# Fitting a minibinder to the Styela major allergen

This site on the major allergen from Styela mixes aromatic and aliphatic side chains with polar strands and charges of both signs. A binder has to cover the nonpolar surface without leaving the neighbouring polar groups short of partners. All structures and binding effects here are computed, and none is measured.

Target sequence: MAFAGTYVLTGRVNYEKFAEASGATPEQIAKGKDVKPKTEITVNGDTYTVKRIFPNQTTTNTFTLGVPTELTLVEGKKAKATVTLEGGKLITQNENSKSVTELSGSELKETITFKGETMSRTSTRA

Starting 85-residue binder: MSIYDEVIEILRELRREADDPDSRRNLRNYINRVRRAKRRGNEAELLKVASDIVAEAFAEDFDPPGLEDYRDIYELVKRYYNRRH

Predicted complex (target, then binder):
């Protein structure tokens, strides 16, 4: 319920260092930094549907808290993850990465750590 | 088999494994861009397509391991390009 809503990206923190650690080139980083995805979240009990809308792709994932799920990633790639709710935050644990999603007022903050670098993105409720 | 055909085959396999309409459409569009680069004999255009795939995928997803196949395509094309330029 609290997370339900529509959000538009407003900012990123540490995007360039995170992208470099992930193997992106300076040209790839420059191209990606201006993308402003929209995120739509619907909640029914412990089941979440997260839709992410990009210029050329929309992904939709449905998961139930605590239930291992195969999430659809970029361009049809899949990753096994389990999402839990801990201290009011959604925790997504994959094999090589951890992400934390939290809501503060009208701002959705998503934080991911990979290879020792941490990036966050902030989206504002539309 | 040309480098263009190698990239096309990899993208076609990834597309066959994708089951959502947007991914299948996006992968088809990348394949078409590689075909155009092949017709023009434009290796710089091929490199740009390979780089665009990574850039767009990274901007859309926080999960770097999900980008592995696309980074592999980029590295394949980059290695080919560097030998010739």
């Amino acid at each position: 319920m609290a997370f339900a809503g529509t959000y538009v990206l407003t900012g990123r923190v540490n995007y360039e260092k995170f992208a470099e650690a992930s193997g992106a080139t300076p040209e790839q980083i420059a191209k990606g930094k201006d993308v402003k995805p929209k995120t739509e979240i619907t909640v029914n009990g412990d089941t979440y549907t997260v839709k992410r809308i990009f210029p050329n792709q929309t992904t939709t994932n449905t998961f139930t808290l605590g239930v291992p799920t195969e999430l659809t990633l970029v361009e049809g790639k899949k990753a096994k993850a389990t999402v839990t709710l801990e201290g009011g935050k959604l925790i997504t644990q994959n094999e090589n990465s951890k992400s934390v999603t939290e809501l503060s007022g009208s701002e959705l903050k998503e934080t991911i750590t990979f290879k020792g670098e941490t990036m966050s993105r902030t989206s504002t409720r539309a | 088999m040309s480098i263009y055909d190698e990239v096309i085959e990899i993208l076609r396999e990834l597309r066959r494994e994708a089951d959502d309409p947007d991914s299948r459409r996006n992968l088809r569009n990348y394949i078409n861009r590689v075909r155009r680069a092949k017709r023009r004999g434009n290796e710089a255009e091929l490199l740009k397509v390979a780089s665009d795939i990574v850039a767009e995928a990274f901007a859309e997803d926080f999960d770097p391991p999900g980008l592995e196949d696309y980074r592999d395509i980029y590295e394949l094309v980059k290695r080919y390009y560097n030998r010739r330029h």

Each round makes replacements in the binder and is compared with the template, the best design so far. The template changes only when a variant improves on it.

## The binder's loops and flanking helices

In round 1, Ala59Arg, Phe62Lys and Arg71Glu together are a predicted loss for binding. In the template, Ala59 rests on target Val35, Phe62 lies against target Arg121, and Arg71 hydrogen-bonds to the backbone of target Ser22. The variant has no reliable pose, so any cost of the altered charges cannot be traced.

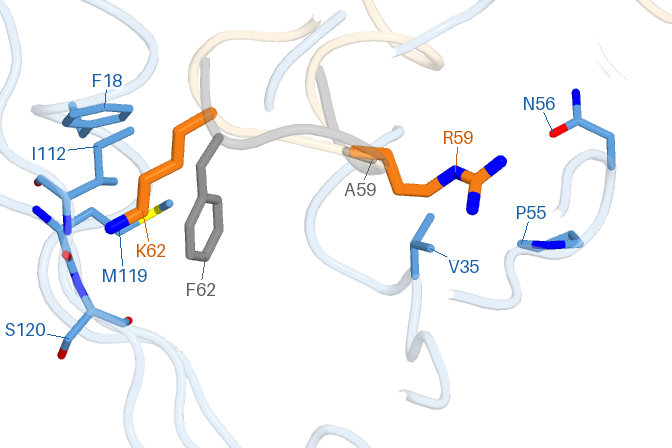
Phe62Lys and Ala59Arg overlaid on the template's pose near target Phe18, Val35 and Ile112, with old side chains gray, new ones orange and target residues blue. Dashes in these pictures mark polar contacts in a single prediction; the text counts only contacts that most of the models share.

Round 2 combines Asp19Leu, Asp20Gln and Phe62Tyr, which are predicted to disfavor binding. Leucine cannot keep Asp19's salt bridge to target Lys78, a possible cause, though the new pose is too uncertain to tell.

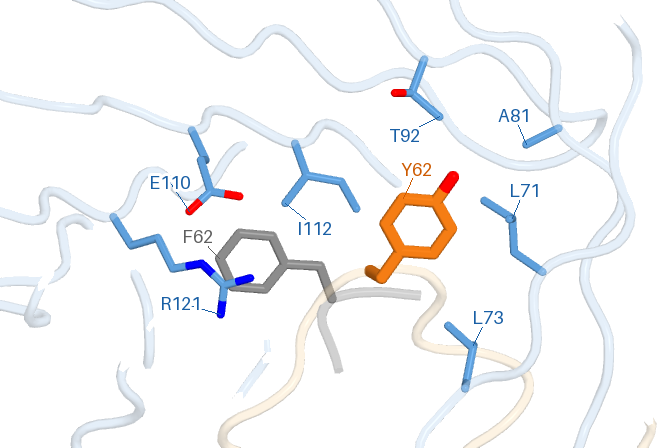
Phe62Tyr with target Leu71, Leu73, Thr92 and Arg121.

Round 3 makes Tyr74Arg alone, and predicted binding deteriorates versus the template. Tyr74 only grazes target Thr25 and Gln28, and the variant cannot be placed with confidence. The contacts do not explain this loss.

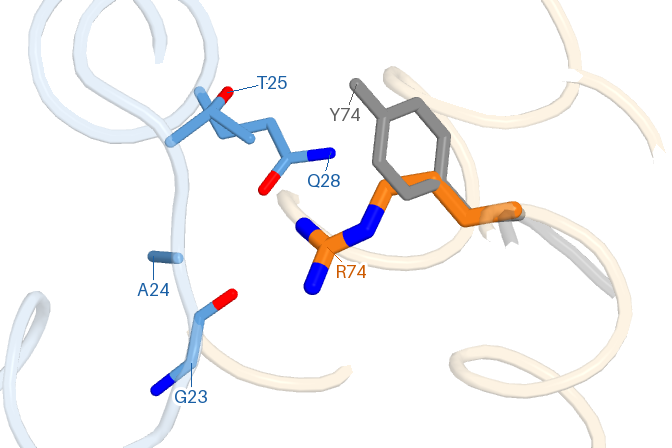
Tyr74Arg overlaid on the template's pose beside target Thr25 and Gln28.

Under round 4's Asp20Leu, Pro64Arg and Arg71Tyr, computed affinity goes down. Pro64 sits against target Phe18, Ser22 and Phe114, a largely aromatic patch that plausibly suits a compact ring better than a long cation. The variant's pose is unresolved, and the other replacements may contribute.

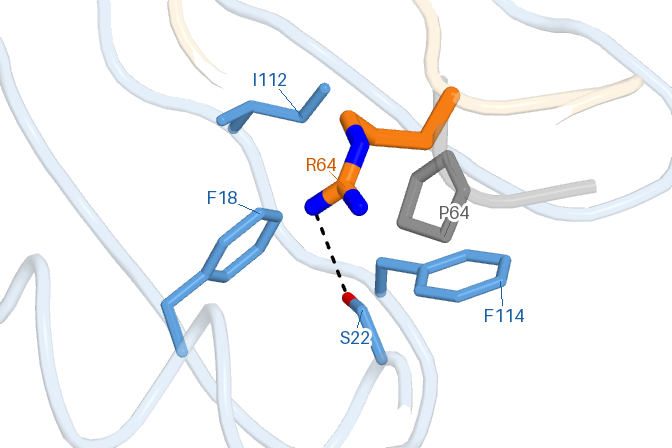
Pro64Arg with target Phe18, Ser22, Ile112 and Phe114.

## Helices 2 and 3 and the adjoining loops

In round 5, Ser23Asp, Val54Leu and Glu56Ser are a modelled loss for binding. Ser23 hydrogen-bonds to target Gln57 and the Gly76 backbone while touching target Glu75, so aspartate could meet charge repulsion. Serine may also fall short of Glu56's partner, target Asn56. No dependable pose tests either idea.

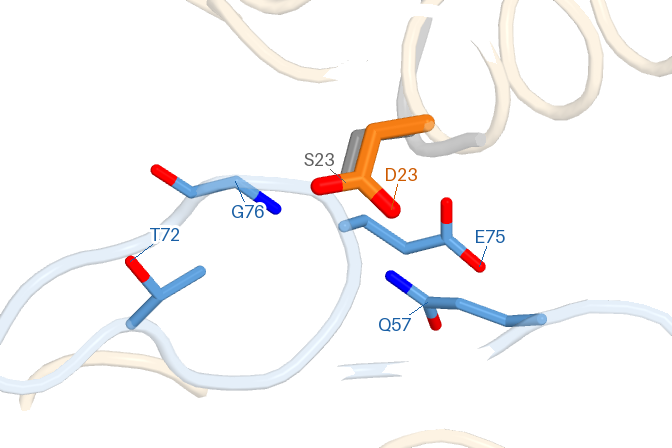
Ser23Asp overlaid on the template's pose near target Gln57, Glu75 and Gly76.

Round 6's Asp19Glu, Leu27Val and Val54Asn are expected to disfavor binding. Glutamate keeps the charge that pairs with target Lys78 but changes its reach, and asparagine puts a polar group where Val54 meets target Gln28. With the pose uncertain, the cause stays open.

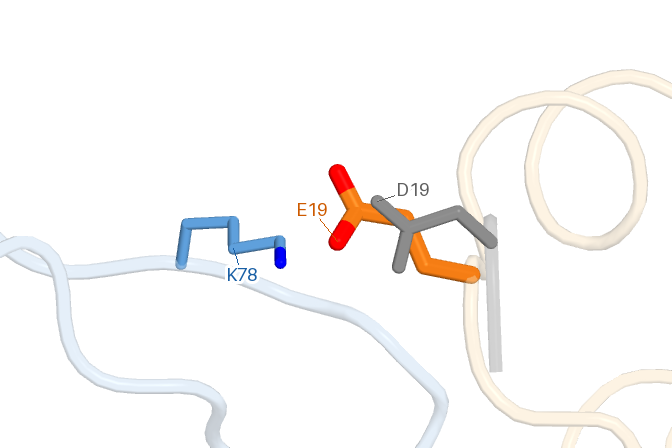
Asp19Glu overlaid on the template's pose beside target Lys78.

With Leu14Gln, Asp20Thr and Phe62Asn in round 7, predicted binding holds about steady. Gln14 gains a hydrogen bond to target Lys77, while Asn62 only brushes target Arg52 and Ile112, and binder Ser23 loses its bond to the target Gly76 backbone. These changes may cancel, and the template stays.

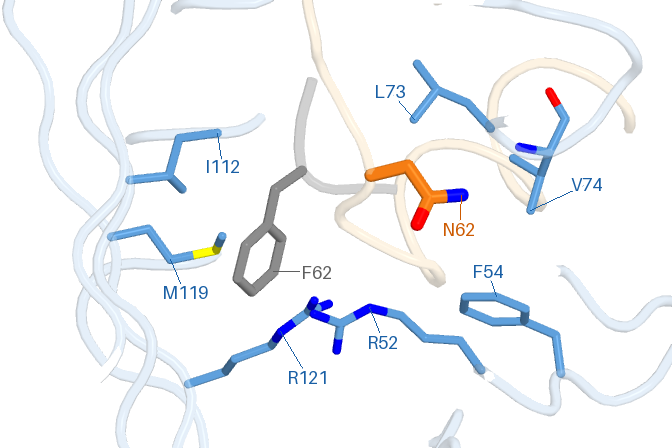
Phe62Asn with target Arg52, Ile112 and Arg121.

Under Asp22Gln, Glu60Asp and Glu68Asp in round 8, modelled affinity goes up, and the variant becomes the template. The shorter Asp60 keeps contact with target Phe54, adds target Val74, and bonds through its backbone to target Arg121. Gln22 leans on target Thr58 without the former backbone bond, Asp68 has no lasting contact, and binder Tyr30 gains a hydrogen bond to target Gln57. A closer loop fit may help, but no replacement is isolated.

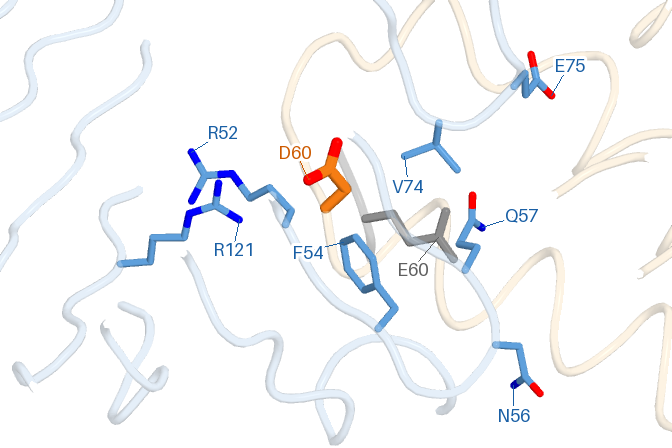
Glu60Asp with target Phe54, Val74 and Arg121.

In round 9, Asn26Ser, Glu56Arg and Phe58Ala are a predicted loss for binding. Asn26 bonds to the target Thr58 backbone, Glu56 bonds to target Asn56 and Gln57, and Phe58 covers target Ala24 and Gln28. Shrinking two side chains and reversing a charge could disturb all of these, though no trustworthy pose emerges.

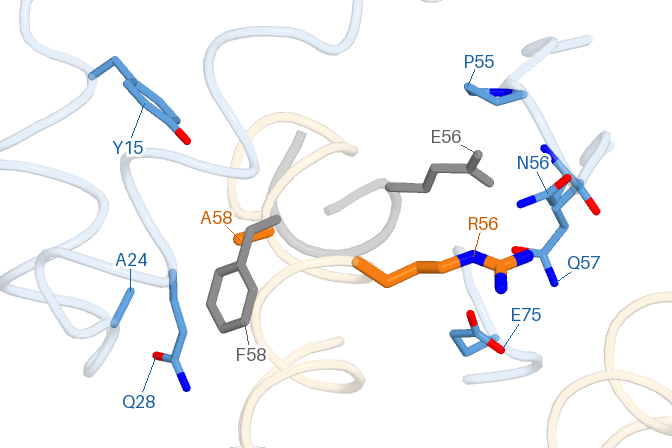
Glu56Arg and Phe58Ala with target Ala24, Gln28, Asn56 and Gln57.

## Helices 3 and 4

Round 10's single replacement, Ala59Glu, is predicted to disfavor binding strongly. Ala59 fits against target Gly32 and Val35, with its backbone bonded to target Arg12. Glutamate may not fit within this template's arrangement, but the variant yields no clear pose to check.

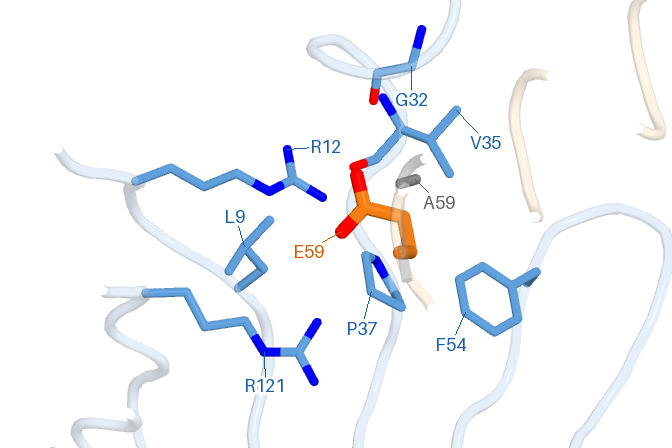
Ala59Glu overlaid on the template's pose near target Arg12, Gly32, Val35 and Arg121.

Round 11 brings Ala55Lys, Phe62Ser, Tyr74Asn and Lys78His, and computed binding deteriorates sharply. Lys55 would place a positive charge beside target Lys31. The set also removes Phe62's ring from target Leu71 and Leu73, and the side chains through which binder Tyr74 and Lys78 hold target Glu27. The pose is undetermined, and the cost cannot be apportioned.

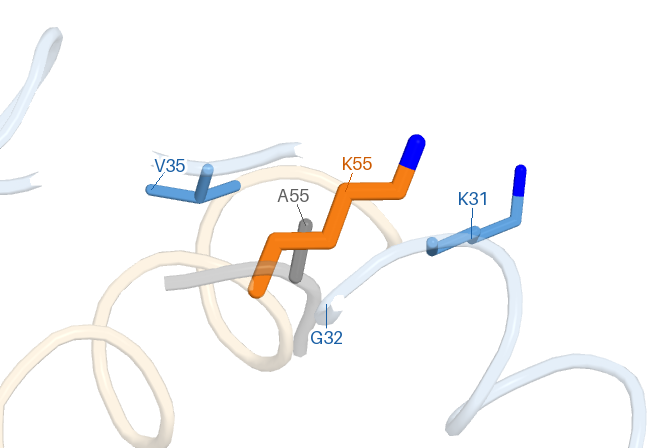
Ala55Lys overlaid on the template's pose near target Lys31, Gly32 and Val35.

Under Ala59Lys, Phe62Ala and Arg71Tyr in round 12, predicted affinity goes far down. Lysine would bring like charge toward target Arg12, alanine offers the target leucines little cover, and tyrosine may miss Arg71's bond to the target Gly23 backbone. These remain inferences without a settled pose.

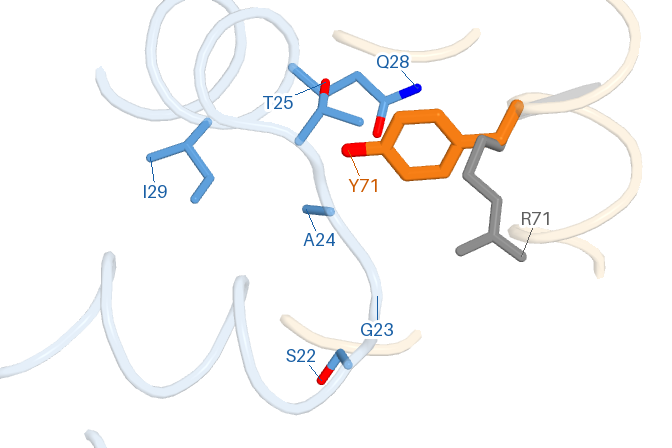
Arg71Tyr with target Ser22, Gly23 and Gln28.

## The target's threonine strand and helical edge

In round 13, Gln22Glu alone is a predicted gain for binding and enters the template. Gln22 touches only target Thr58, whereas Glu22 also lies along target Thr59 and hydrogen-bonds to both the backbone and side chain of target Thr60. A carboxylate accepts hydrogen bonds well, and glutamate reaches farther than the original aspartate. This apparently outweighs losing binder Asp20's contact with target Thr72 and binder Tyr30's bond to target Gln57.

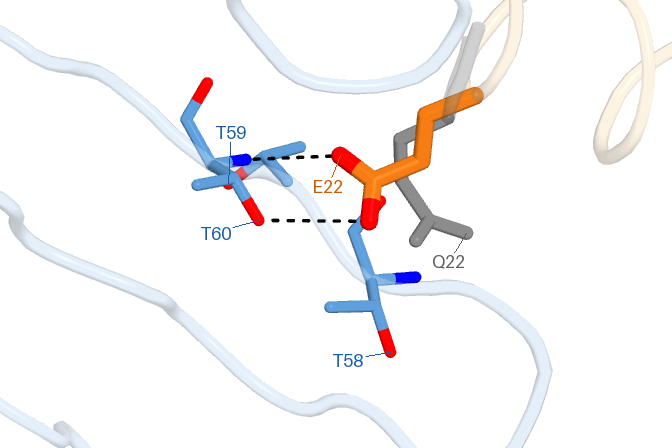
Gln22Glu with target Thr58, Thr59 and Thr60.

Round 14's Asn26Leu, Arg71Gln and Lys78Ser are expected to disfavor binding heavily. Leucine lacks Asn26's hydrogen-bonding amide, glutamine may not span Arg71's reach to target Gly23, and serine cannot form a salt bridge with target Glu27. No credible pose shows which matters most.

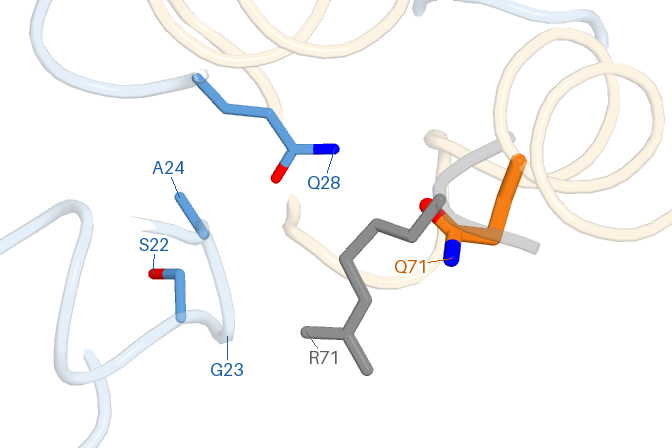
Arg71Gln with target Gly23, Ala24 and Gln28.

With Ile53Met, Phe58Leu and Ala59Glu in round 15, predicted binding improves, and all three enter the template. Where alanine only touches target Val35, Glu59 forms salt bridges with target Arg12 and Arg121 and meets target Phe54. Leu58 sits more loosely than phenylalanine by target Ala24 and Gln28, and Met53 makes no persistent contact.

The contrast with round 10 shows that Ala59Glu depends on context. The smaller Leu58 may let glutamate reach the arginines, but Met53 and Glu22 also distinguish these variants.

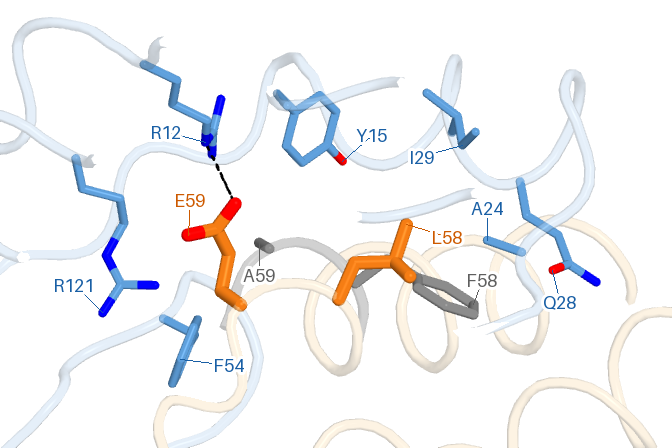
Ala59Glu and Phe58Leu with target Arg12, Ala24, Gln28, Phe54 and Arg121.

## From helix 3 through the loop to helix 4

Under round 16's Leu27Tyr, Asp61Val and Pro64Ala, modelled affinity goes down. Val61 trades salt bridges with target Arg52 and Arg121 for contact with target Leu73 and Val74, and Ala64 gives up proline's contact with target Phe18. Tyr27's new bond to the target Glu75 backbone seems too little compensation.

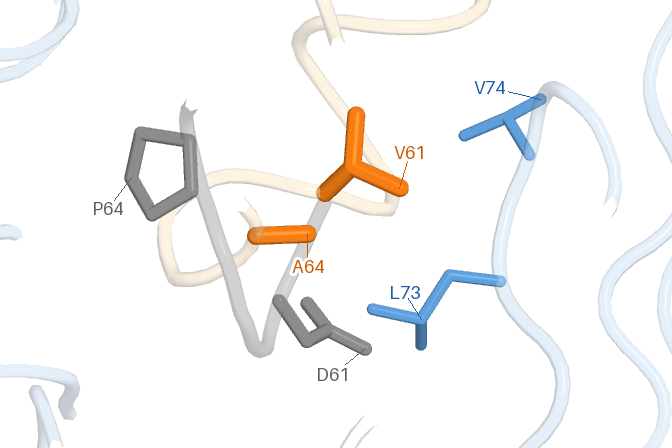
Asp61Val and Pro64Ala with target Leu73 and Val74, the old binder overlaid on the new pose.

In round 17, Asp20Lys, Ala55Val and Asp60Glu are a computed loss for binding. Lys20 exchanges a salt bridge with target Lys78 for a bond to the target Thr60 backbone. Glu60 still touches target Val74 but loses the bond to its backbone and the contact with target Leu73. Val55 adds contact with target Gln28, apparently without offsetting these losses.

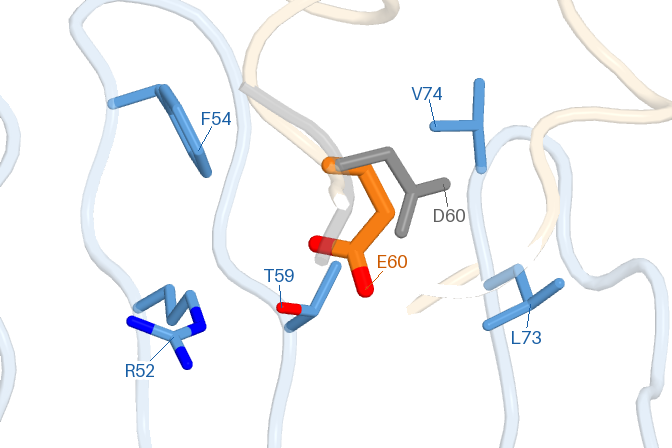
Asp60Glu with target Phe54, Leu73 and Val74.

Round 18's Leu58Ile, Pro65Phe, Leu67Arg and Tyr70Val have a roughly neutral predicted influence on binding, so the template stays. Ile58 settles against target Tyr15, Ala24 and Gln28, Phe65 adds contact with target Ser22, and Arg67 reaches target Lys77. Val70 loses tyrosine's contact with target Val74 and its backbone bond to target Glu75, which may balance the added packing.

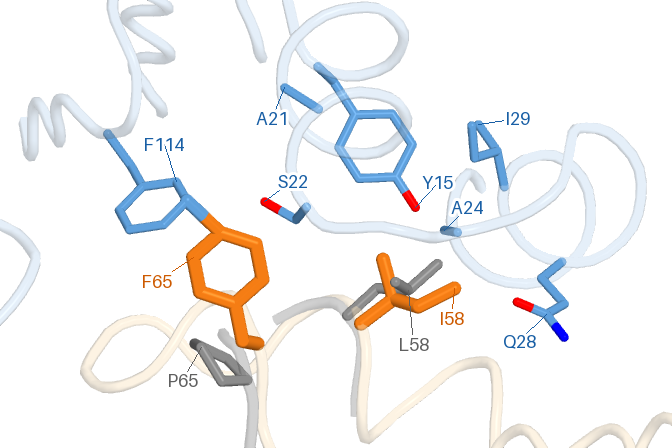
Leu58Ile and Pro65Phe with target Tyr15, Ser22, Gln28 and Phe114.

With Arg33Leu, Ala55Gly, Glu56Tyr and Leu67Gly in round 19, predicted binding improves, and the set is carried forward. Tyr56 keeps glutamate's packing on target Val35, Phe54, Pro55 and Asn56 and a hydrogen bond to that asparagine, while packing on target Gln57 instead of bonding to it. Gly55 eases away from target Lys31, Leu33 gives up a bond to target Asn56, and position 67 stays peripheral. A broad ring beside a small glycine may fit this surface better, though neither is tested alone.

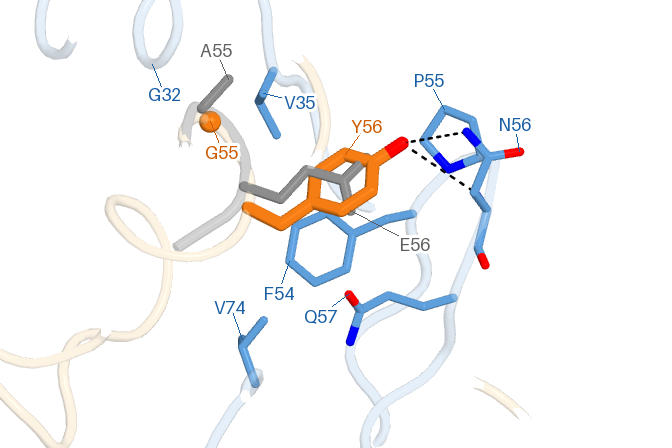
Glu56Tyr and Ala55Gly with target Val35, Phe54, Pro55, Asn56 and Gln57.

## What the target asks of a binder

The round 19 design is the best overall, with a confidently modelled interface and far better predicted binding than the start. It carries Asp22Glu, Arg33Leu, Ile53Met, Ala55Gly, Glu56Tyr, Phe58Leu, Ala59Glu, Glu60Asp, Leu67Gly and Glu68Asp.

Final binder: MSIYDEVIEILRELRREADDPESRRNLRNYINLVRRAKRRGNEAELLKVASDMVGYALEDDFDPPGGDDYRDIYELVKRYYNRRH

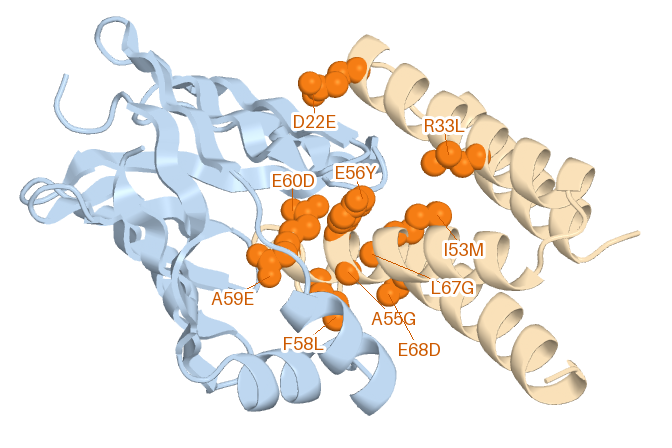
The final complex, with the target pale blue, the binder pale orange and side chains that differ from the start as orange spheres.

The predictions favor acidic binder residues facing the target's donors and cations: Glu22 at Thr60, Asp20 at Lys78, Asp61 at Arg121, and Glu59 at Arg12 and Arg121. Glu59 is favored only in the background containing Glu22, Met53 and Leu58. A short Asp60 suits target Leu73 and Val74, and Asn26's amide suits the target Thr58 backbone.

For packing, they favor binder Tyr56 across target Phe54 to Gln57, a small residue at 55 and an aliphatic one at 58. Binder Phe62 covers target Leu71, and Pro64 meets target Phe18 and Phe114. Along helix 4, binder Arg71, Tyr74 and Lys78 engage target Glu27, Gln28 and Lys31.

The predictions argue against arginine at binder position 74 and against introducing glutamate at 59 by itself. More tentatively, because these changes come in groups, they disfavor positive charge at 55, 56, 59 or 64 and the removal of Asn26, Asp61, Arg71 or Lys78.